# Editing a Nanobody Against an HPt Domain-Containing Protein

An arginine stands out among the leucines on a helical face of the target, an HPt domain-containing protein. Its side chain offers a binder a positive charge, hydrogen-bond donors and a flat surface.

Target sequence: MSKEETKIDVLLTTLWDRNLPLLRERLDTLDRAAAAAASGGHLPETLRSDALGIAHKLSGSLGMFGRHRGTEIAREMEAILRDMAPTDLPRLAVLAAELRSAVFPEG

Starting nanobody: QVQLVETGGGLVQPGGSLRLSCTASGFTLSKSEMNWVRQAPGKGLEWLSSIEVSGGTTTYADSVKGRFTISRDNAKNTLYLQMNSLQPDDTAVYFCARVDYIDPLAVTIYWGQGTQVTVSS

The predicted pose of the binder on its target:
């Protein structure tokens, strides 16, 4: 019997629910960055920097909320946003959609 | 070294009141989100209440809203839970918990050892 895991679960559920608006804003920002990068348009540096910071934070936090697939996706998005290789940019939109599914697996 | 020590538990009659204390050492209590959580015999943990970092905004679970009050005394580095109108269903081990944020979704949680509250005739 793991009391420590059970204690963590109740507080983490509370924190998750309380921060859903922030999480949705972060996912929306990633979607905007992916759309800008994929269209052949210019990805503004402020949006790239914001999205990079968000990907970094999500890669560090989603695992404690049980979203381990999301951690992997966020790390890949972080790498693409850091390196900005032209051949990788279209992949951001696929990853952003997959991230949202991984974070909210039941809708 | 971070420590949280709950005191003030005990036996109380239905309808009675009790105040729990959680004394913090190794950190400044007012710079962390603090929480009360309980575990009734044979049941899972139930979150009861939180008090935010500066500003002191408080939140409560529906099951205790209006009966329980979370507060803190920053000079004593102590968190309190005032429990009124206690009923047998409030029988549980009560824990305080410190939540430290790196980000709103990235936290470290520190737990006290708990104090027993028994509500019985």
């Amino acid at each position: 019997m793991s009391k420590e895991e059970t204690k963590i679960d109740v507080l983490l559920t509370t924190l998750w629910d309380r921060n859903l608006p922030l999480l949705r804003e972060r996912l929306d920002t990633l979607d905007r960055a992916a759309a800008a990068a994929a269209s052949g348009g210019h990805l503004p540096e402020t949006l790239r920097s914001d999205a990079l910071g968000i990907a970094h934070k999500l890669s560090g936090s989603l695992g404690m909320f049980g979203r381990h697939r999301g951690t992997e996706i966020a790390r890949e998005m972080e790498a693409i946003l850091r390196d900005m290789a032209p051949t990788d940019l279209p992949r951001l939109a696929v990853l952003a959609a997959e991230l949202r599914s991984a974070v909210f697996p039941e809708g | 070294q971070v420590q949280l020590v709950e005191t003030g538990g005990g036996l109380v009659q239905p309808g009675g009141s009790l105040r729990l204390s959680c004394t913090a050492s190794g950190f400044t209590l007012s710079k962390s989100e603090m929480n009360w959580v309980r575990q009734a015999p044979g049941k899972g943990l139930e979150w009861l209440s939180s008090i935010e970092v500066s500003g002191g905004t408080t939140t409560y679970a529906d099951s205790v809203k209006g009966r329980f009050t979370i507060s803190r005394d920053n000079a004593k580095n102590t968190l309190y839970l005032q429990m009124n109108s206690l009923q047998p269903d409030d029988t549980a081990v009560y824990f305080c918990a410190r939540v430290d944020y790196i980000d709103p979704l990235a936290v470290t949680i520190y737990w006290g050892q708990g104090t027993q509250v028994t509500v019985s005739s």

None of these binders has been made or assayed, so all structures and outcomes are computed. Numbering is sequential along each chain and follows no antibody scheme.

That arginine, Arg18, initially forms a salt bridge with binder Glu33 and a hydrogen bond with binder Tyr101. The nanobody's third complementarity-determining region (CDR3) covers target Leu15, Leu22 and Phe65, while its framework lies against target Lys7 and Leu11. Each variant is compared with the incumbent, the best design so far.

## 1. p.Pro104Lys

Binder Pro104, in CDR3, touches target Leu22 and makes a backbone hydrogen bond to target Asn19. With lysine here, the variant ranks far worse. It cannot be placed reliably on the target, although lost loop rigidity is a plausible cause.

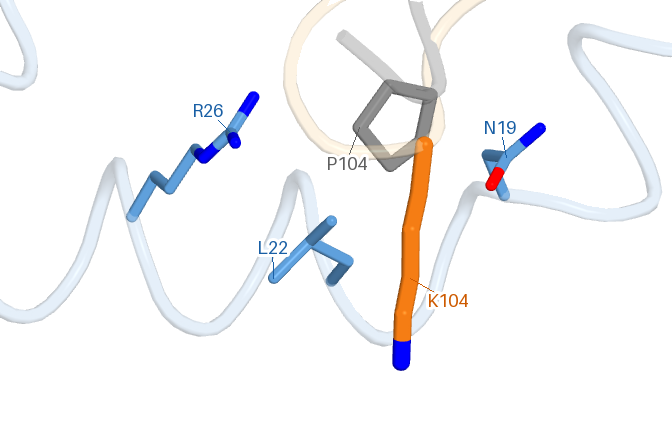
The p.Pro104Lys edit, old side chain gray and new orange, with target Asn19, Leu22 and Arg26 in blue. Only one of the repeated predictions is pictured each time, with dashes for its possible hydrogen bonds; only those that persist from model to model count as bonds in the text.

## 2. p.Pro104Arg

Arginine replaces the same proline beside target Asn19 and Leu22. Predicted binding is reduced, and the binder's position is uncertain. A long, flexible cation seems a poor substitute for the compact ring.

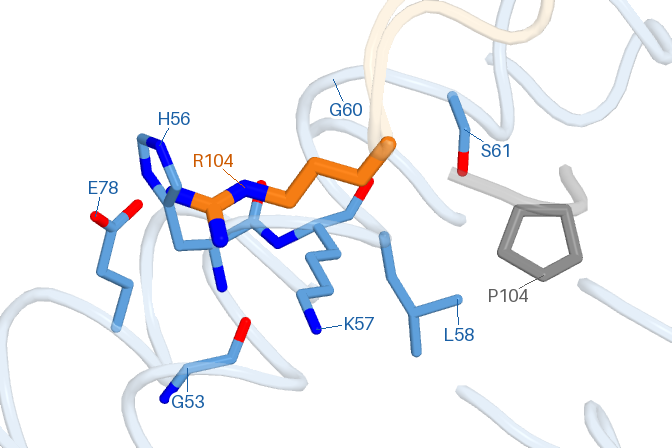
The p.Pro104Arg variant overlaid on the earlier pose, with target residues including His56, Lys57 and Ser61.

## 3. p.Val107Met

Binder Val107 in CDR3 rests against target Leu15. Changing it to methionine is computed to be unfavorable. No dependable arrangement emerges, so crowding by the longer chain is only a conjecture.

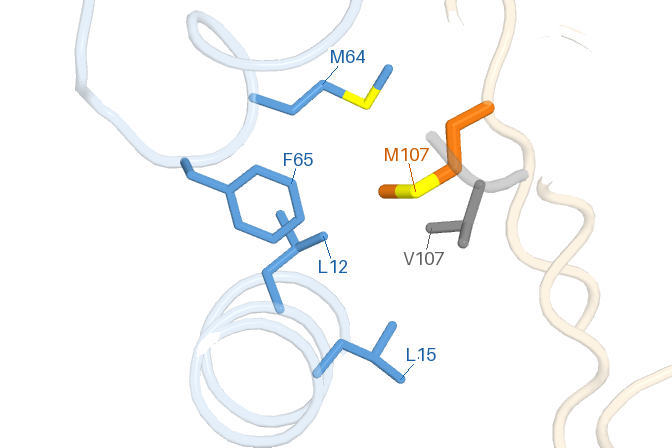
The p.Val107Met edit with target Leu12, Leu15, Met64 and Phe65.

## 4. p.Ile109Arg

Farther along CDR3, Ile109 contacts target Leu11 and Leu12. The arginine variant is inferior by the score. Its contacts are unresolved, but placing a charge against leucines probably carries a desolvation cost.

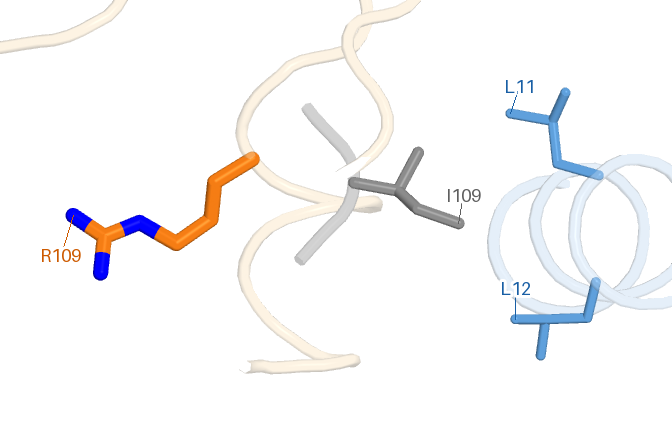
The p.Ile109Arg variant superposed on the earlier pose, with target Leu11 and Leu12.

## 5. p.Asp103Trp

Binder Asp103 in CDR3 forms a salt bridge with target Arg26. Tryptophan greatly reduces predicted binding. The modelled complex is unreliable, but a bulky neutral ring cannot supply the charge pairing, which may explain the loss.

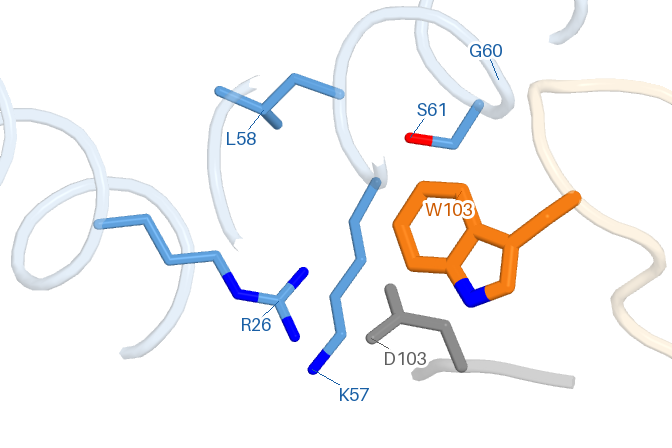
The p.Asp103Trp variant overlaid on the earlier pose, with target residues including Arg26, Lys57 and Leu58.

## 6. p.Ala106Pro

Binder Ala106 in CDR3 only grazes target Ser61. The proline variant ranks better and replaces the starting design as the incumbent.

Pro106 lies against target Leu15 and Phe65. Binder Ile102 now reaches target Lys57, and binder Pro104 adds target Leu23 and Arg26. Meanwhile, binder Leu105 leaves target Asn19 and Leu23, and binder Asn35 leaves target Leu11. Proline probably adds nonpolar surface while holding the loop in a suitable shape.

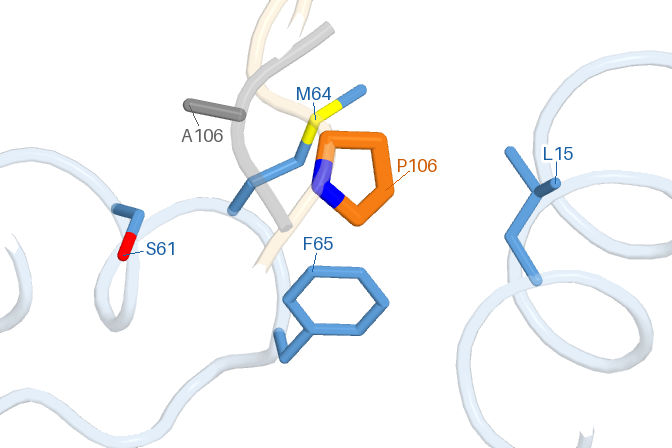
The p.Ala106Pro edit with target Leu15, Ser61, Met64 and Phe65.

## 7. p.Thr59Trp

In CDR2, Thr59 makes marginal contact with target Arg18. Tryptophan improves predicted binding, and the edit is carried forward alongside Pro106. The new ring lies against the arginine, and binder Trp47 gains contact with target Leu11. A cation–π interaction between the arginine and the new indole is a likely contributor.

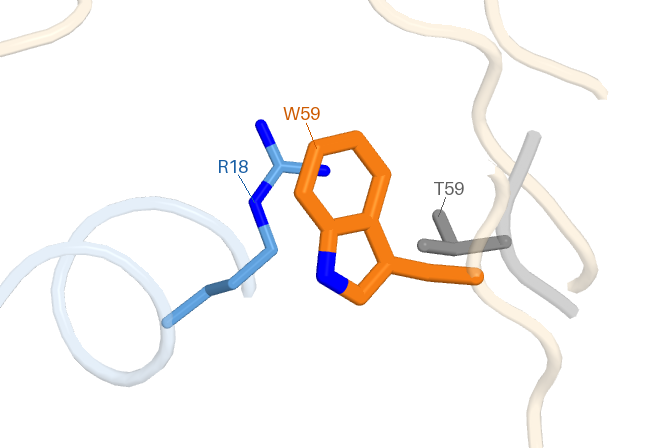
The p.Thr59Trp edit beside target Arg18.

## 8. p.Pro106Asn

The incumbent's Pro106 touches target Leu12, Leu15 and Phe65. Asparagine is computed to be strongly unfavorable. It meets target Ser61 instead, and among other shifts, binder Ile102 loses target Lys57 and Ser61. The polar, less constrained residue appears to undo the loop arrangement that proline supports.

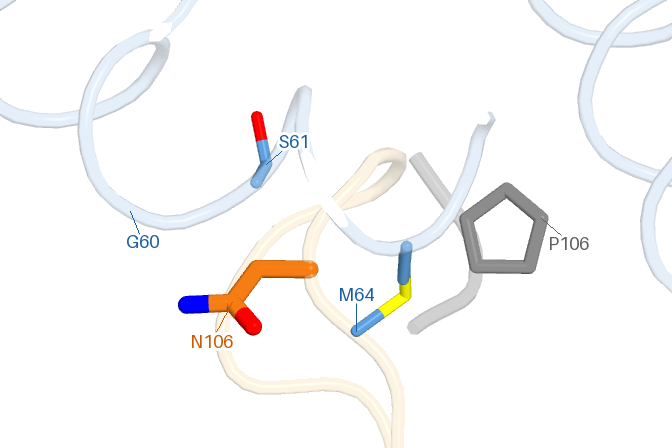
The p.Pro106Asn edit, with the old binder overlaid on the new pose, near target Gly60, Ser61 and Met64.

## 9. p.Trp59Ile

Binder Trp59 covers target Arg18. With isoleucine in its place, the design ranks lower. Like the original threonine, isoleucine scarcely reaches the arginine, suggesting that hydrophobicity alone cannot replace a broad aromatic face.

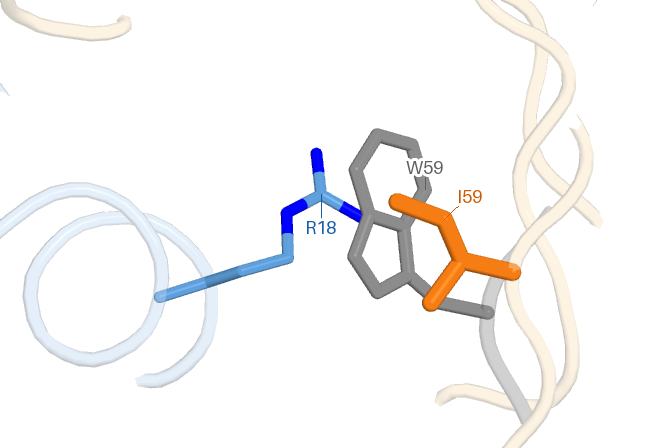
The p.Trp59Ile edit beside target Arg18.

## 10. p.Ile102His

Binder Ile102 in CDR3 sits against target Lys57, Gly60 and Ser61. Histidine is inferior by the score. Of those partners it keeps only Lys57, and binder Pro106 loses target Leu12, although some contacts form elsewhere. A polar ring may fit the shallow surface around the glycine less well than an aliphatic chain.

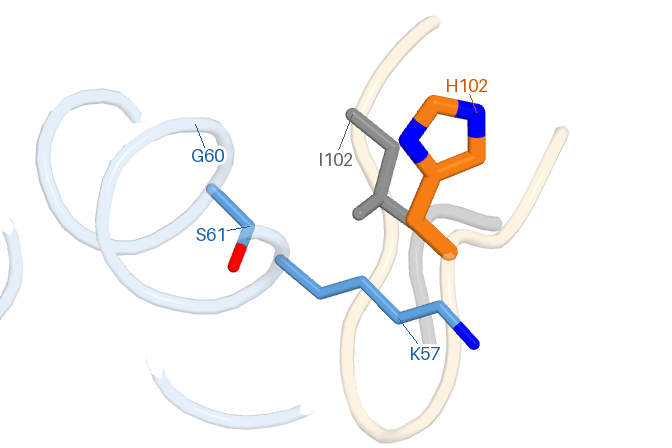
The p.Ile102His edit with target Lys57, Gly60 and Ser61.

## 11. p.Ser50Glu

The incumbent's Ser50, in CDR2, hydrogen-bonds to target Arg18. Predicted binding is sharply reduced by glutamate. Glu50 makes a salt bridge to the arginine, but binder Glu33 loses its own bridge and binder Tyr101 its hydrogen bond. The added acid apparently competes with an established network.

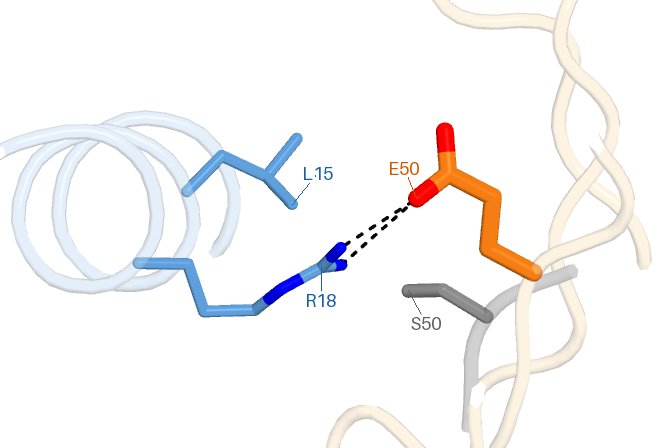
The p.Ser50Glu edit with target Leu15 and Arg18.

## 12. p.Leu105Phe

Binder Leu105 in CDR3 nestles among target Trp16, Ser61, Leu62 and Phe65. The phenylalanine variant ranks much lower. The ring gains target Asn19 and Leu23 but leaves Ser61, while binder Pro104 loses target Arg26. Despite its wider reach, the larger side chain may push the loop out of position.

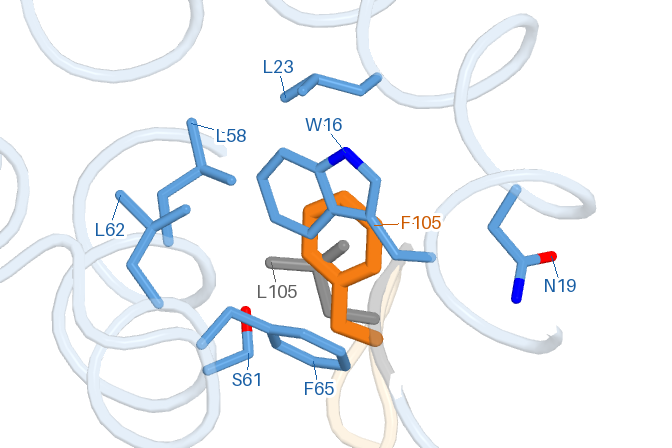
The p.Leu105Phe edit among target residues including Trp16, Asn19, Leu23, Leu62 and Phe65.

## 13. p.Pro104Lys

With Pro106 and Trp59 in the binder, its Pro104 contacts target Leu22, Leu23 and Arg26. Lysine in this background is far inferior by the score and again yields no trustworthy placement. Besides loosening the loop, it would plausibly bring positive charge too near target Arg26.

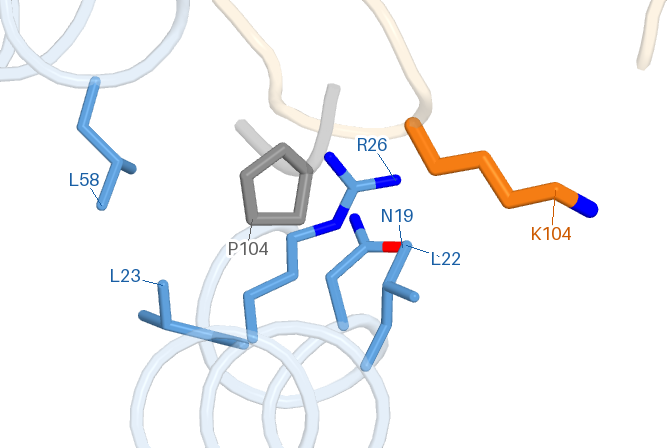
The p.Pro104Lys edit with target Asn19, Leu22, Leu23, Arg26 and Leu58.

## 14. p.Ser50Trp

Tryptophan replaces binder Ser50, a hydrogen-bond partner of target Arg18. The edit is computed to be highly unfavorable. Trp50 lies against the arginine, but binder Trp59 no longer does. The rings seem to compete for space, and contacts gained elsewhere do not compensate.

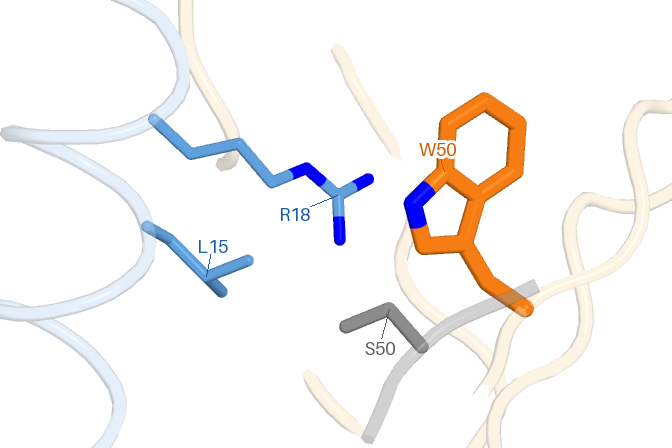
The p.Ser50Trp edit with target Leu15 and Arg18.

## 15. p.Ile102Leu

Binder Ile102, against target Lys57, Gly60 and Ser61, becomes its isomer leucine. Predicted binding is essentially unchanged, and the incumbent keeps isoleucine. Leucine retains target Lys57 and Gly60 but not Ser61, while binder Trp47 loses target Leu11. Similar size and aliphatic character appear sufficient here.

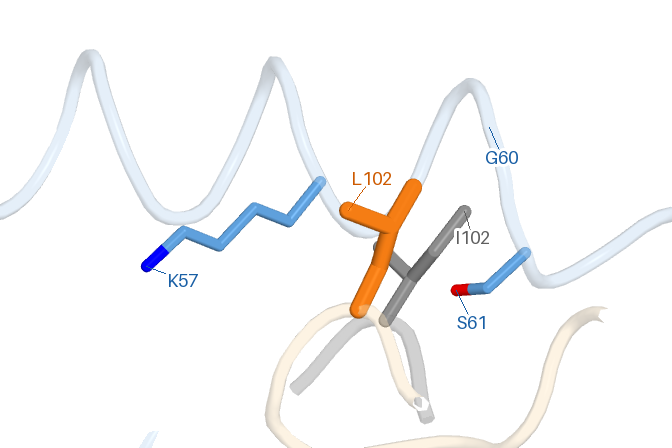
The p.Ile102Leu edit with target Lys57, Gly60 and Ser61.

## 16. p.Leu105Gln

Glutamine replaces binder Leu105 amid target Trp16, Ser61, Leu62 and Phe65. The variant ranks far worse. Its contacts cannot be assigned with confidence, but an amide would probably find too few hydrogen-bond partners in this largely nonpolar pocket.

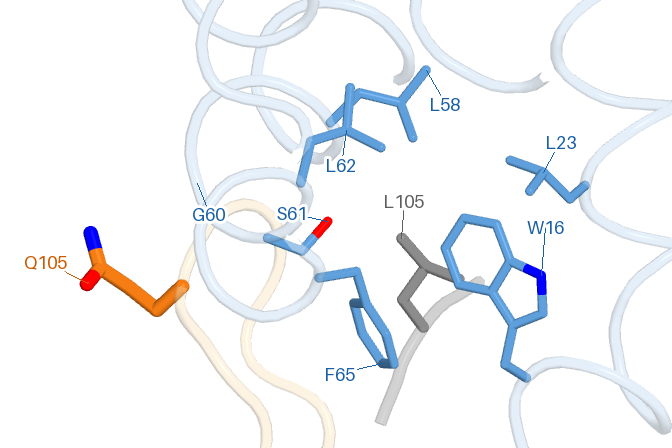
The p.Leu105Gln variant superposed on the earlier pose, with target residues including Trp16, Ser61, Leu62 and Phe65.

## The final design and the target's preferences

The best design overall is p.Thr59Trp/p.Ala106Pro. It ranks far higher than the start, and its interface is predicted with moderate confidence.

Final sequence: QVQLVETGGGLVQPGGSLRLSCTASGFTLSKSEMNWVRQAPGKGLEWLSSIEVSGGTTWYADSVKGRFTISRDNAKNTLYLQMNSLQPDDTAVYFCARVDYIDPLPVTIYWGQGTQVTVSS

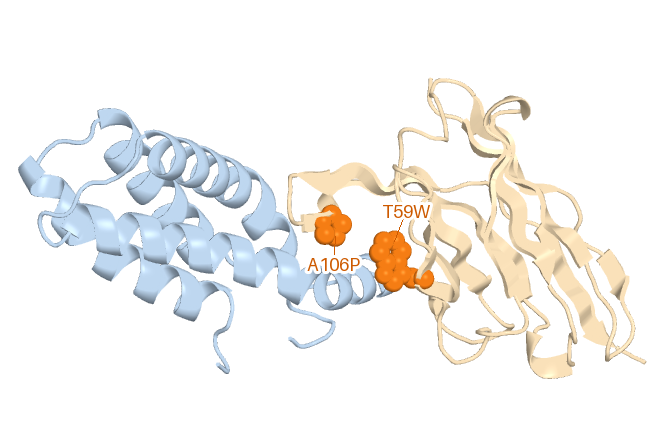
The final complex, target pale blue and binder pale orange, with binder Trp59 and Pro106 as orange spheres.

Around target Arg18, the predictions favor a division of labor within the binder: Glu33 supplies the charge, Ser50 and Tyr101 the hydrogen bonds, and Trp59 an aromatic face. Position 50 is best kept small, since glutamate and tryptophan each displace existing partners in the models.

In CDR3, the predictions favor an aliphatic residue at 102, aspartate at 103 facing target Arg26, and prolines at 104 and 106 flanking a leucine that fits beside target Trp16 and Phe65. Valine at 107 and isoleucine at 109 outrank the replacements tried. Framework residues Val37, Trp47 and Trp111 cover target Leu11, although no variant tests them.

The edits to avoid, by these predictions, put positive charge at binder positions 104 or 109, extra bulk at 103, 105 or 107, or polar side chains at 102, 105 or 106.